Client: How does a small helical binder hold on to a surface where aromatic and aliphatic side chains lie among acidic groups and exposed backbone? It has to cover the greasy parts without leaving polar groups buried and unpaired. The target is an Imm33-like domain-containing protein from Micromonosporaceae.

Its sequence is: MRLFGVRILLAQRRMCRRFGVASLRPRPGTMIGVALGRPADMEPLNAVRHPPVGQSNGWYVWRGGQIPQDDDDFFSPMHIEHARRRFPELLPYLTLPPGFGVILAPGYEDVWRDEALLAP

The starting minibinder, 67 residues long, is: SLSELNPDMSPKELIEIIAKAYGAPQRETVRKYAASEAEFEEIIGLYYAGEDGEFLRLLMEAKARAQ

Structure prediction before any mutation:
Amino acid sequence: MRLFGVRILLAQRRMCRRFGVASLRPRPGTMIGVALGRPADMEPLNAVRHPPVGQSNGWYVWRGGQIPQDDDDFFSPMHIEHARRRFPELLPYLTLPPGFGVILAPGYEDVWRDEALLAP
Amino acid sequence: SLSELNPDMSPKELIEIIAKAYGAPQRETVRKYAASEAEFEEIIGLYYAGEDGEFLRLLMEAKARAQ
């Protein structure tokens, strides 16, 4: 089974072109970090990409504007194939390279770069 | 566990990096679209208070007015 359909692959290419960056496709079978303890429809949906390491493709995804600083278990690993089904609105952004962040809500999109995400 | 995602970094370190890379752009976006210092303080205060629905509603209204 292919990780992304043709329409999504085209959208991913357009997104990387928008920022003039090289695409970095998550490998099949790799993991993202996901915060699972919040309502599935909570807004906004957020994602940032840290450099890939081991089985992680570097993405971290959560809902809501607050990240608890004292919860070491906030993110749990999830296979990218499951994340594809769980967060379909995120798919056009998933080939953005490390250093990118994304915030989505109905009628709202923000995409940014931050070198702090590249720290080891 | 989070150590399975990044064995080179403690969960606390990773969360701090992510939180920093998330918060600063939010403040900059509100500054860009707020029409006054009073509106900036109102909107960014909602963000810090964790009132995500109202934060987004007011920010989206401010962004719409700026267009």

Consultant: All the structures and changes in binding here are predictions, not measurements. Mutations are always in the binder, and each mutant is compared with the parent, meaning the best design so far. The starting design has no reliably modelled position on the target, so its contacts are unknown.

Client: What does L5F do, in the binder's opening loop?

Consultant: It underperforms the parent in silico. Phenylalanine keeps the position hydrophobic but replaces a branched side chain with a larger, flat ring. Neither design is placed with confidence, so contacts cannot explain the loss.

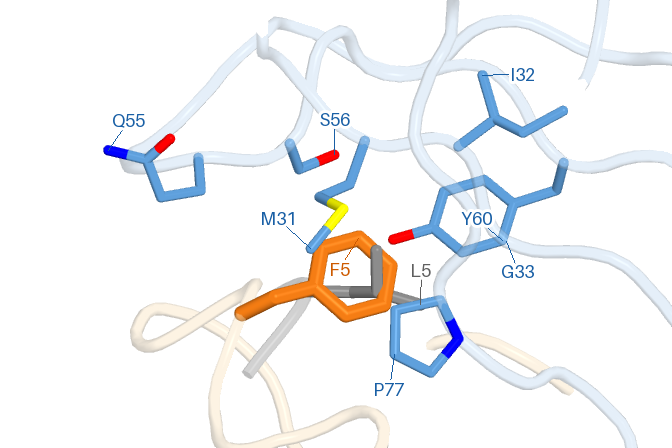
L5F is shown near target M31, I32, S56, Y60 and P77, with the old side chain gray, the new one orange and target residues blue. In every panel, a dashed line is a polar contact in that particular model; some don't hold up in repeat predictions, and the text doesn't count them.

Client: And S1M+A21E+I44M?

Consultant: This mutant also underperforms in silico. It puts methionine at the amino terminus and in helix 2, and adds a negative charge to helix 1. The binding geometry stays uncertain, and no single mutation can be blamed.

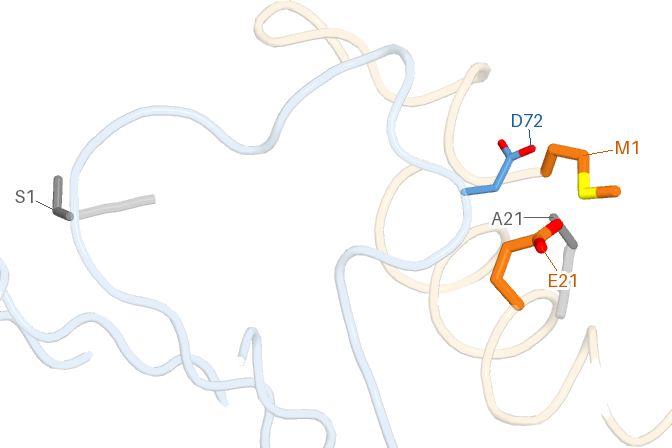
A21E and S1M are shown with target D72, the old binder laid onto the new pose.

Client: How about L5S+N6E+A21R?

Consultant: The parent outperforms it in silico. The opening loop loses a hydrophobic side chain and gains an acid, while helix 1 gains a long, basic one. With no dependable model of the complex, their effects remain unexplained.

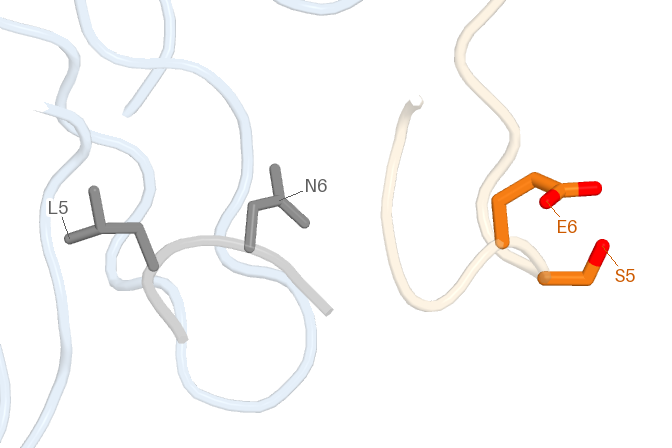
L5S and N6E are shown with the old binder laid onto the new pose and no target residue close enough to draw.

Client: What happens with S1N alone?

Consultant: It probably underperforms in silico, though the result carries some doubt. A small hydroxyl side chain becomes an amide at the tip of the chain, and neither has a trustworthy contact to interpret.

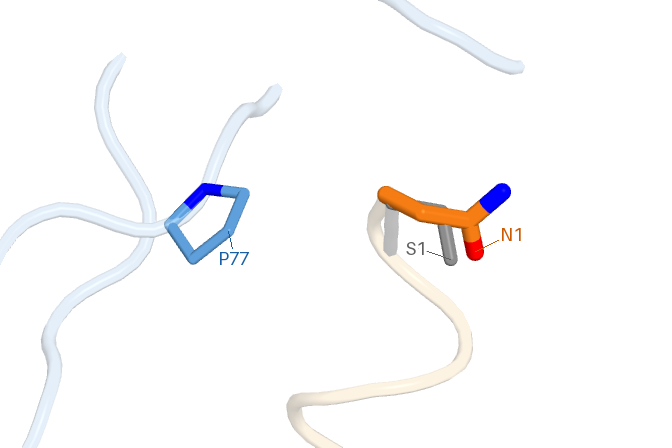
S1N is shown beside target P77.

Client: Where does L5F+D8V+K20Y stand?

Consultant: It runs about level with the parent in silico and is not kept. Since L5F alone is unfavorable, removing the charges at binder loop position 8 and helix 1 position 20 may compensate. That is only an inference, as the placement is still unresolved.

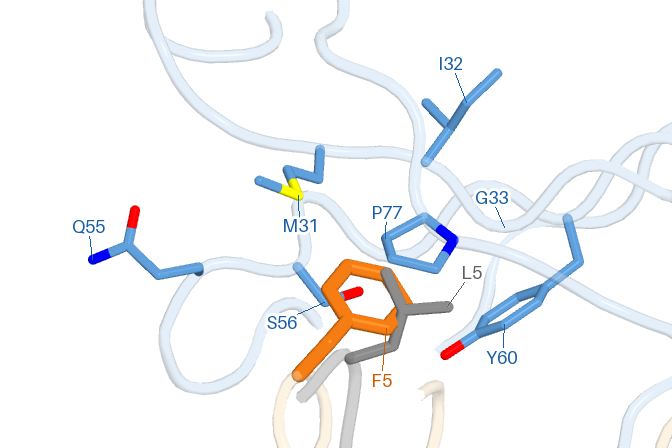
L5F is shown among target M31, I32, G33, Q55, S56, Y60 and P77.

Client: What about D8V+K12S+L14Y?

Consultant: In silico, it underperforms. It removes an acid from the binder's loop and a base from helix 1, and puts a bulky ring on that helix. The model is too uncertain to say which matters.

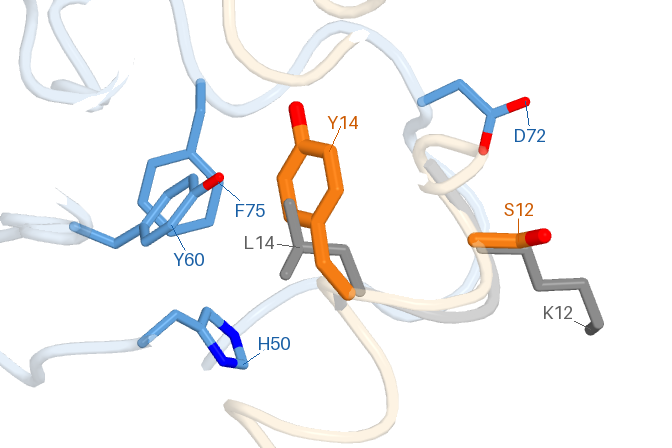
L14Y and K12S are shown with target H50, Y60, D72 and F75.

Client: And K63L, in helix 3?

Consultant: That underperforms in silico as well. A flexible, charged side chain near the binder's end becomes hydrophobic, with no credible contacts to account for the result. The starting design remains the parent.

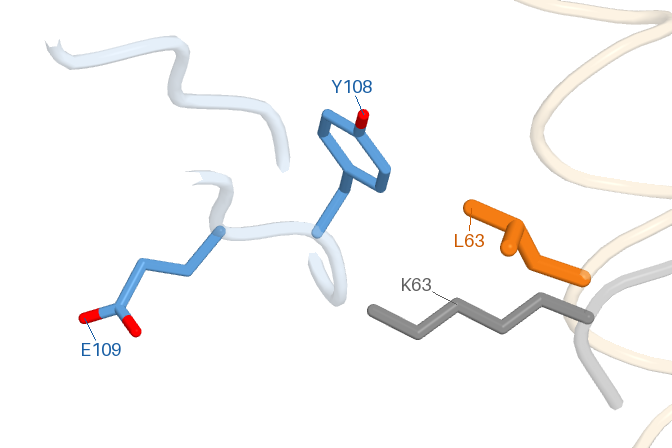
K63L is shown near target Y108 and E109.

Client: How does L5M fare?

Consultant: It outperforms the parent in silico and takes its place. The binder now adopts a well-defined modelled position, with its M5 lying against target M31, I32, G33, S56, Y60 and P77. It also forms a backbone-to-backbone hydrogen bond with target S56. A flexible hydrophobic chain may settle into this patch more readily than leucine or phenylalanine does, at least in the starting sequence.

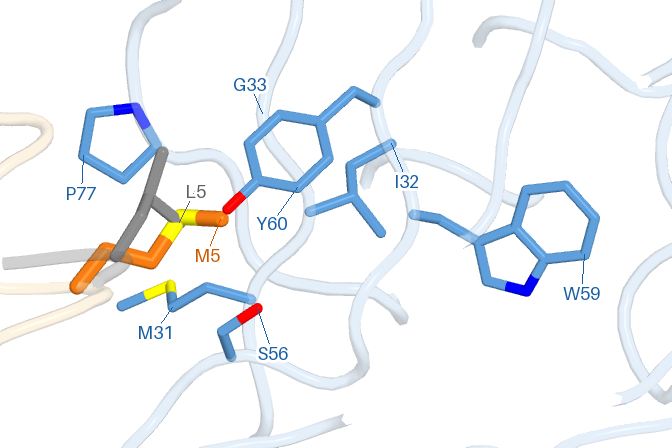
L5M is shown among target M31, I32, G33, S56, W59, Y60 and P77.

Client: From that parent, what does L2E+I18V+D52R do?

Consultant: It underperforms by a wide margin in silico, and the placement becomes unreliable. In the parent, binder L2 rests on target F75, while binder I18 in helix 1 nestles among target V48, Y60, W62 and F75. Binder D52 in helix 3 touches target P44 and G64 and hydrogen bonds to the backbone of G65. Charging the leucine, shortening the isoleucine or reversing the aspartate's charge could each disturb those contacts.

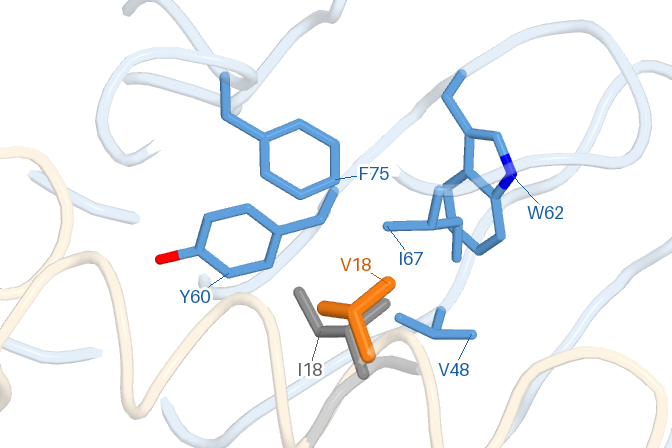
I18V is shown with target V48, Y60, W62, I67 and F75.

Client: What about M5L+N6E+Y47F?

Consultant: This mutant far outperforms the parent in silico, and all three mutations carry forward. Binder N6 only touches target V53, whereas E6 hydrogen bonds to target H50 and Y60 and leans on the Y60 ring. The restored binder L5 still meets target M31, I32, S56 and P77, without methionine's backbone hydrogen bond. In helix 2, binder position 47 keeps its backbone hydrogen bond to target Q66 with either ring. Elsewhere, binder I15 loses contact with target D72.

Glutamate's longer reach toward hydrogen bond donors is a plausible reason for the gain. However, N6E is not isolated here, and it also appears in the unfavorable L5S+N6E+A21R, so the credit belongs to the combination.

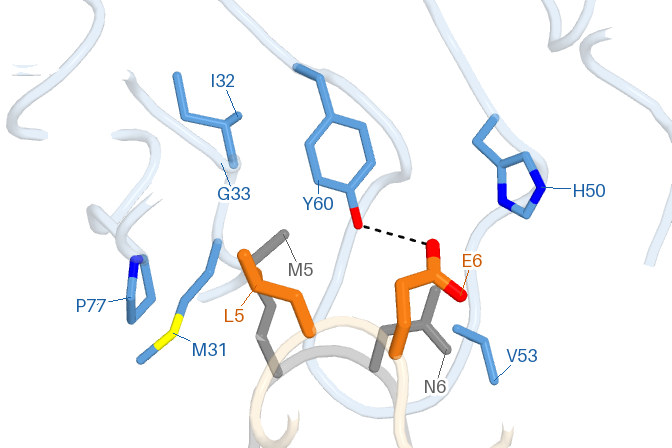
M5L and N6E are shown with target M31, I32, H50, V53, Y60 and P77.

Client: What does Y22R do, in helix 1?

Consultant: It underperforms heavily in silico. Binder Y22 hydrogen bonds to target N46 and sits among target W62, G65, I67, I103 and W112. With arginine, no convincing complex emerges. This largely hydrophobic pocket probably suits a ring with a polar tip better than a charged group that is costly to strip of water.

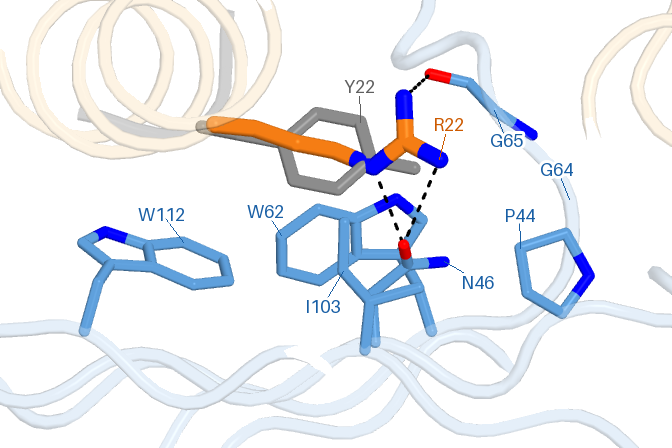
Y22R is shown with target N46, W62, G65, I103 and W112.

Client: And L5T+P7F+T29L?

Consultant: The parent far outperforms it in silico. In the parent's loop, L5 covers the patch around target M31 and P77, and binder P7 touches target V53. Binder T29 in helix 1 hydrogen bonds to target D110. The mutant has no settled position, which could reflect less hydrophobic surface at 5, the loss of proline's rigidity at 7 or the missing hydroxyl at 29.

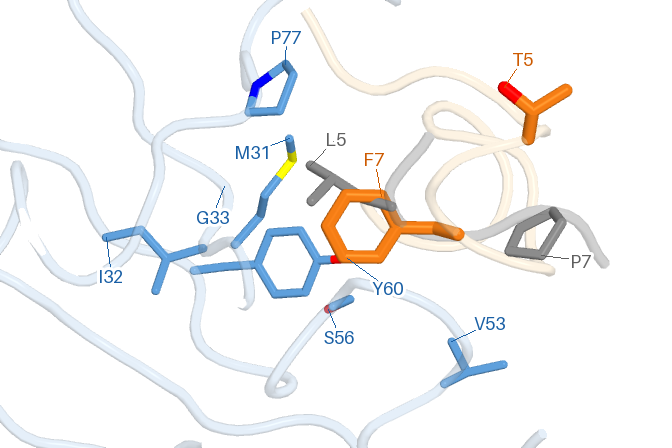
L5T and P7F are shown near target M31, V53, S56, Y60 and P77, the mutant laid onto the parent's pose.

Client: How does Y22F+Q26S+L56R compare?

Consultant: It underperforms sharply in silico and cannot be placed reliably. Phenylalanine keeps the ring at binder position 22 but lacks a hydroxyl to offer target N46. Serine shortens binder Q26, which reaches target I103 from helix 1. Arginine puts a charge where binder L56 in helix 3 meets target P44 and Y108. Because these come together, the result does not prove that the hydroxyl is essential.

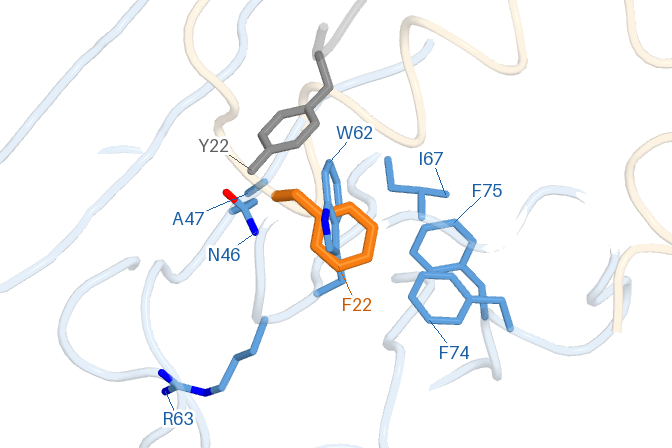
Y22F is shown near target N46, W62, I67, F74 and F75, the mutant laid onto the parent's pose.

Client: What about Y22K?

Consultant: In silico it greatly underperforms, again without a dependable pose. Lysine offers neither tyrosine's broad face for target W62 and its neighbors nor its neutral hydroxyl for target N46. Together with Y22R, this suggests that a long, positively charged chain is a poor substitute in this pocket.

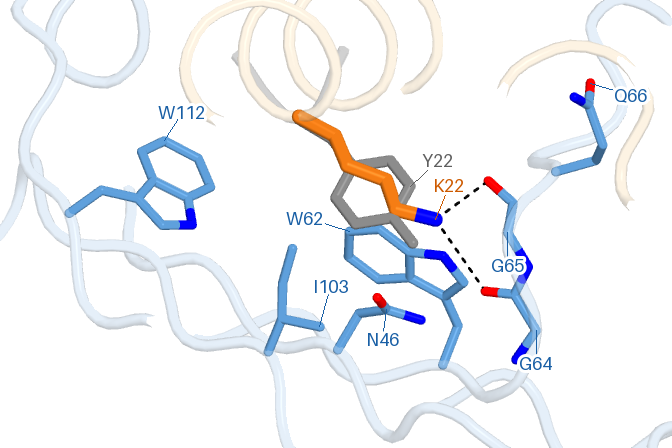
Y22K is shown with target N46, W62, G65, Q66, I103 and W112.

Client: And P25R, also in helix 1?

Consultant: It outperforms the parent by a wide margin in silico and becomes the new parent. Binder P25 lies against target W112 and D114, while R25 keeps the W112 contact and forms a salt bridge with target D110. Here a positive charge has an acidic partner, which probably explains much of the gain, although removing proline may also help the helix.

The rest of the interface shifts too. Binder L2, I15 and F47 gain contacts with target Y60, D72 and G65, respectively. Binder L5 leaves target I32, and hydrogen bonds are lost from binder E6 to target H50 and from the binder A21 backbone to target W112.

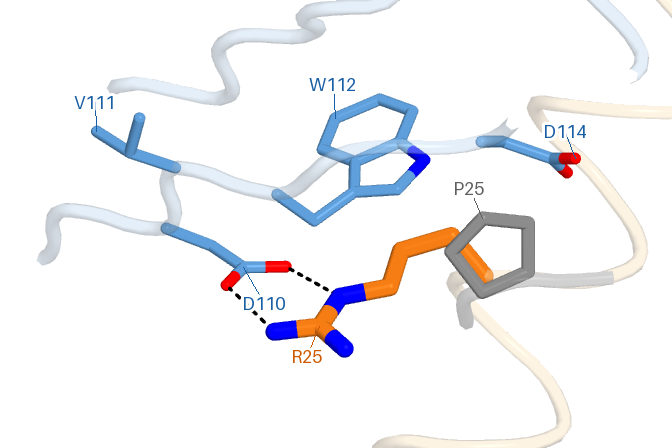
P25R is shown with target D110, V111, W112 and D114.

Client: What happens with L2E+D52N+L59G?

Consultant: It underperforms severely in silico. Binder L2 covers target Y60 and F75, and binder L59 in helix 3 rests on target Y108, but neither replacement keeps a steady contact. Binder N52 preserves aspartate's contact with target G64 and its hydrogen bond to the G65 backbone. Binder L5 also slides to partly different neighbors, and Q26 lets go of target I103. Losing the two leucines from aromatic surfaces seems the likeliest cause, though their effects are not separated.

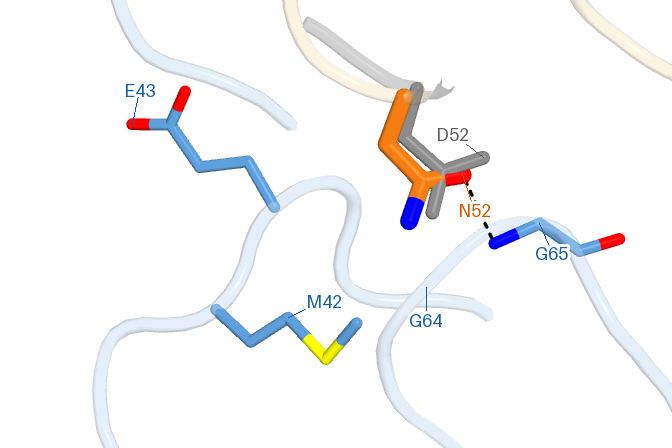
D52N is shown with target M42, E43, G64 and G65.

Client: How about D52F alone?

Consultant: That underperforms in silico. The ring reaches target P44 but gives up the G64 contact and the hydrogen bond to the G65 backbone. Binder L56 moves from target E43 and P44 to Y108, and binder Q26 loses target I103. The exposed backbone of this target loop appears to favor a polar partner over added hydrophobic bulk.

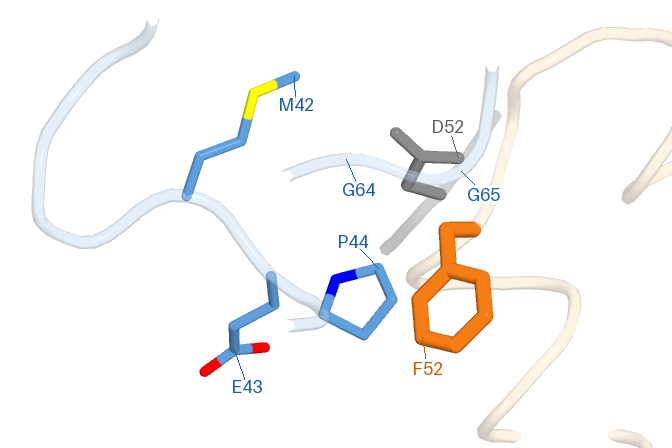
D52F is shown with target M42, E43, P44, G64 and G65.

Client: And L2M+F47R+D52L?

Consultant: The parent outperforms this mutant in silico. Binder M2 keeps target F75 but loses Y60, and binder R47 trades contact with target G65 for a backbone hydrogen bond to Q66. Binder L52 touches target G64 and G65 without aspartate's hydrogen bond. Elsewhere, binder L5 shifts from target S56 toward G33 and Y60, binder I17 gains target A119, and binder I15 loses target D72. The missing bond at position 52 echoes D52F, but any of the three mutations could contribute.

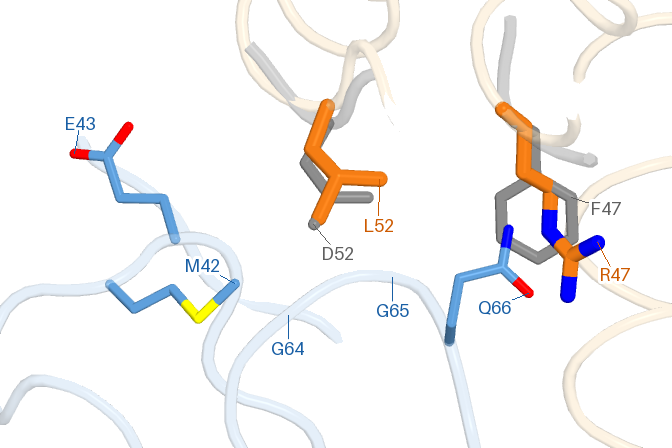
D52L and F47R are shown with target M42, E43, G64, G65 and Q66.

Client: Which design ranks highest overall?

Consultant: It is the starting design with N6E+P25R+Y47F, position 5 having returned to leucine. It far outperforms the start in silico and has a confidently predicted interface.

Its sequence is: SLSELEPDMSPKELIEIIAKAYGARQRETVRKYAASEAEFEEIIGLFYAGEDGEFLRLLMEAKARAQ

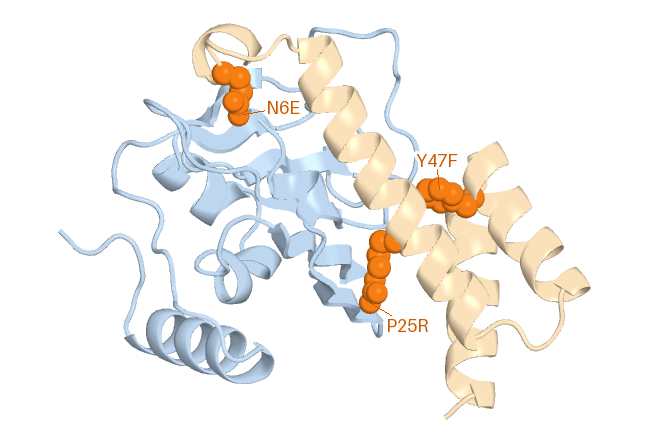
The whole final complex is shown with the target pale blue, the binder pale orange and the side chains that differ from the start as orange spheres.

Client: So what does this target want from a binder?

Consultant: The predictions favor a hydrophobic face on helix 1, with binder L14, I15 and I18 covering the region around target Y60, W62 and F75. They favor tyrosine at binder position 22, filling the pocket by target N46, and arginine at 25, pairing with target D110 beside W112. Single mutations support both choices.

In the opening loop, they favor leucine at 2 and leucine or methionine at 5, depending on the surrounding sequence. Glutamate at 6 bonds to target Y60, though it and phenylalanine at 47 are supported only in combination. On helix 3, they favor a small hydrogen bond acceptor such as aspartate at 52 for the target G65 backbone, with leucines at 56 and 59 against target P44 and Y108.

The predictions argue against lysine or arginine at 22, a hydrophobic replacement at 52 and phenylalanine on its own at 5. Less directly, the combined mutants warn against shrinking or charging the hydrophobic side chains at 2, 5, 18, 56 and 59.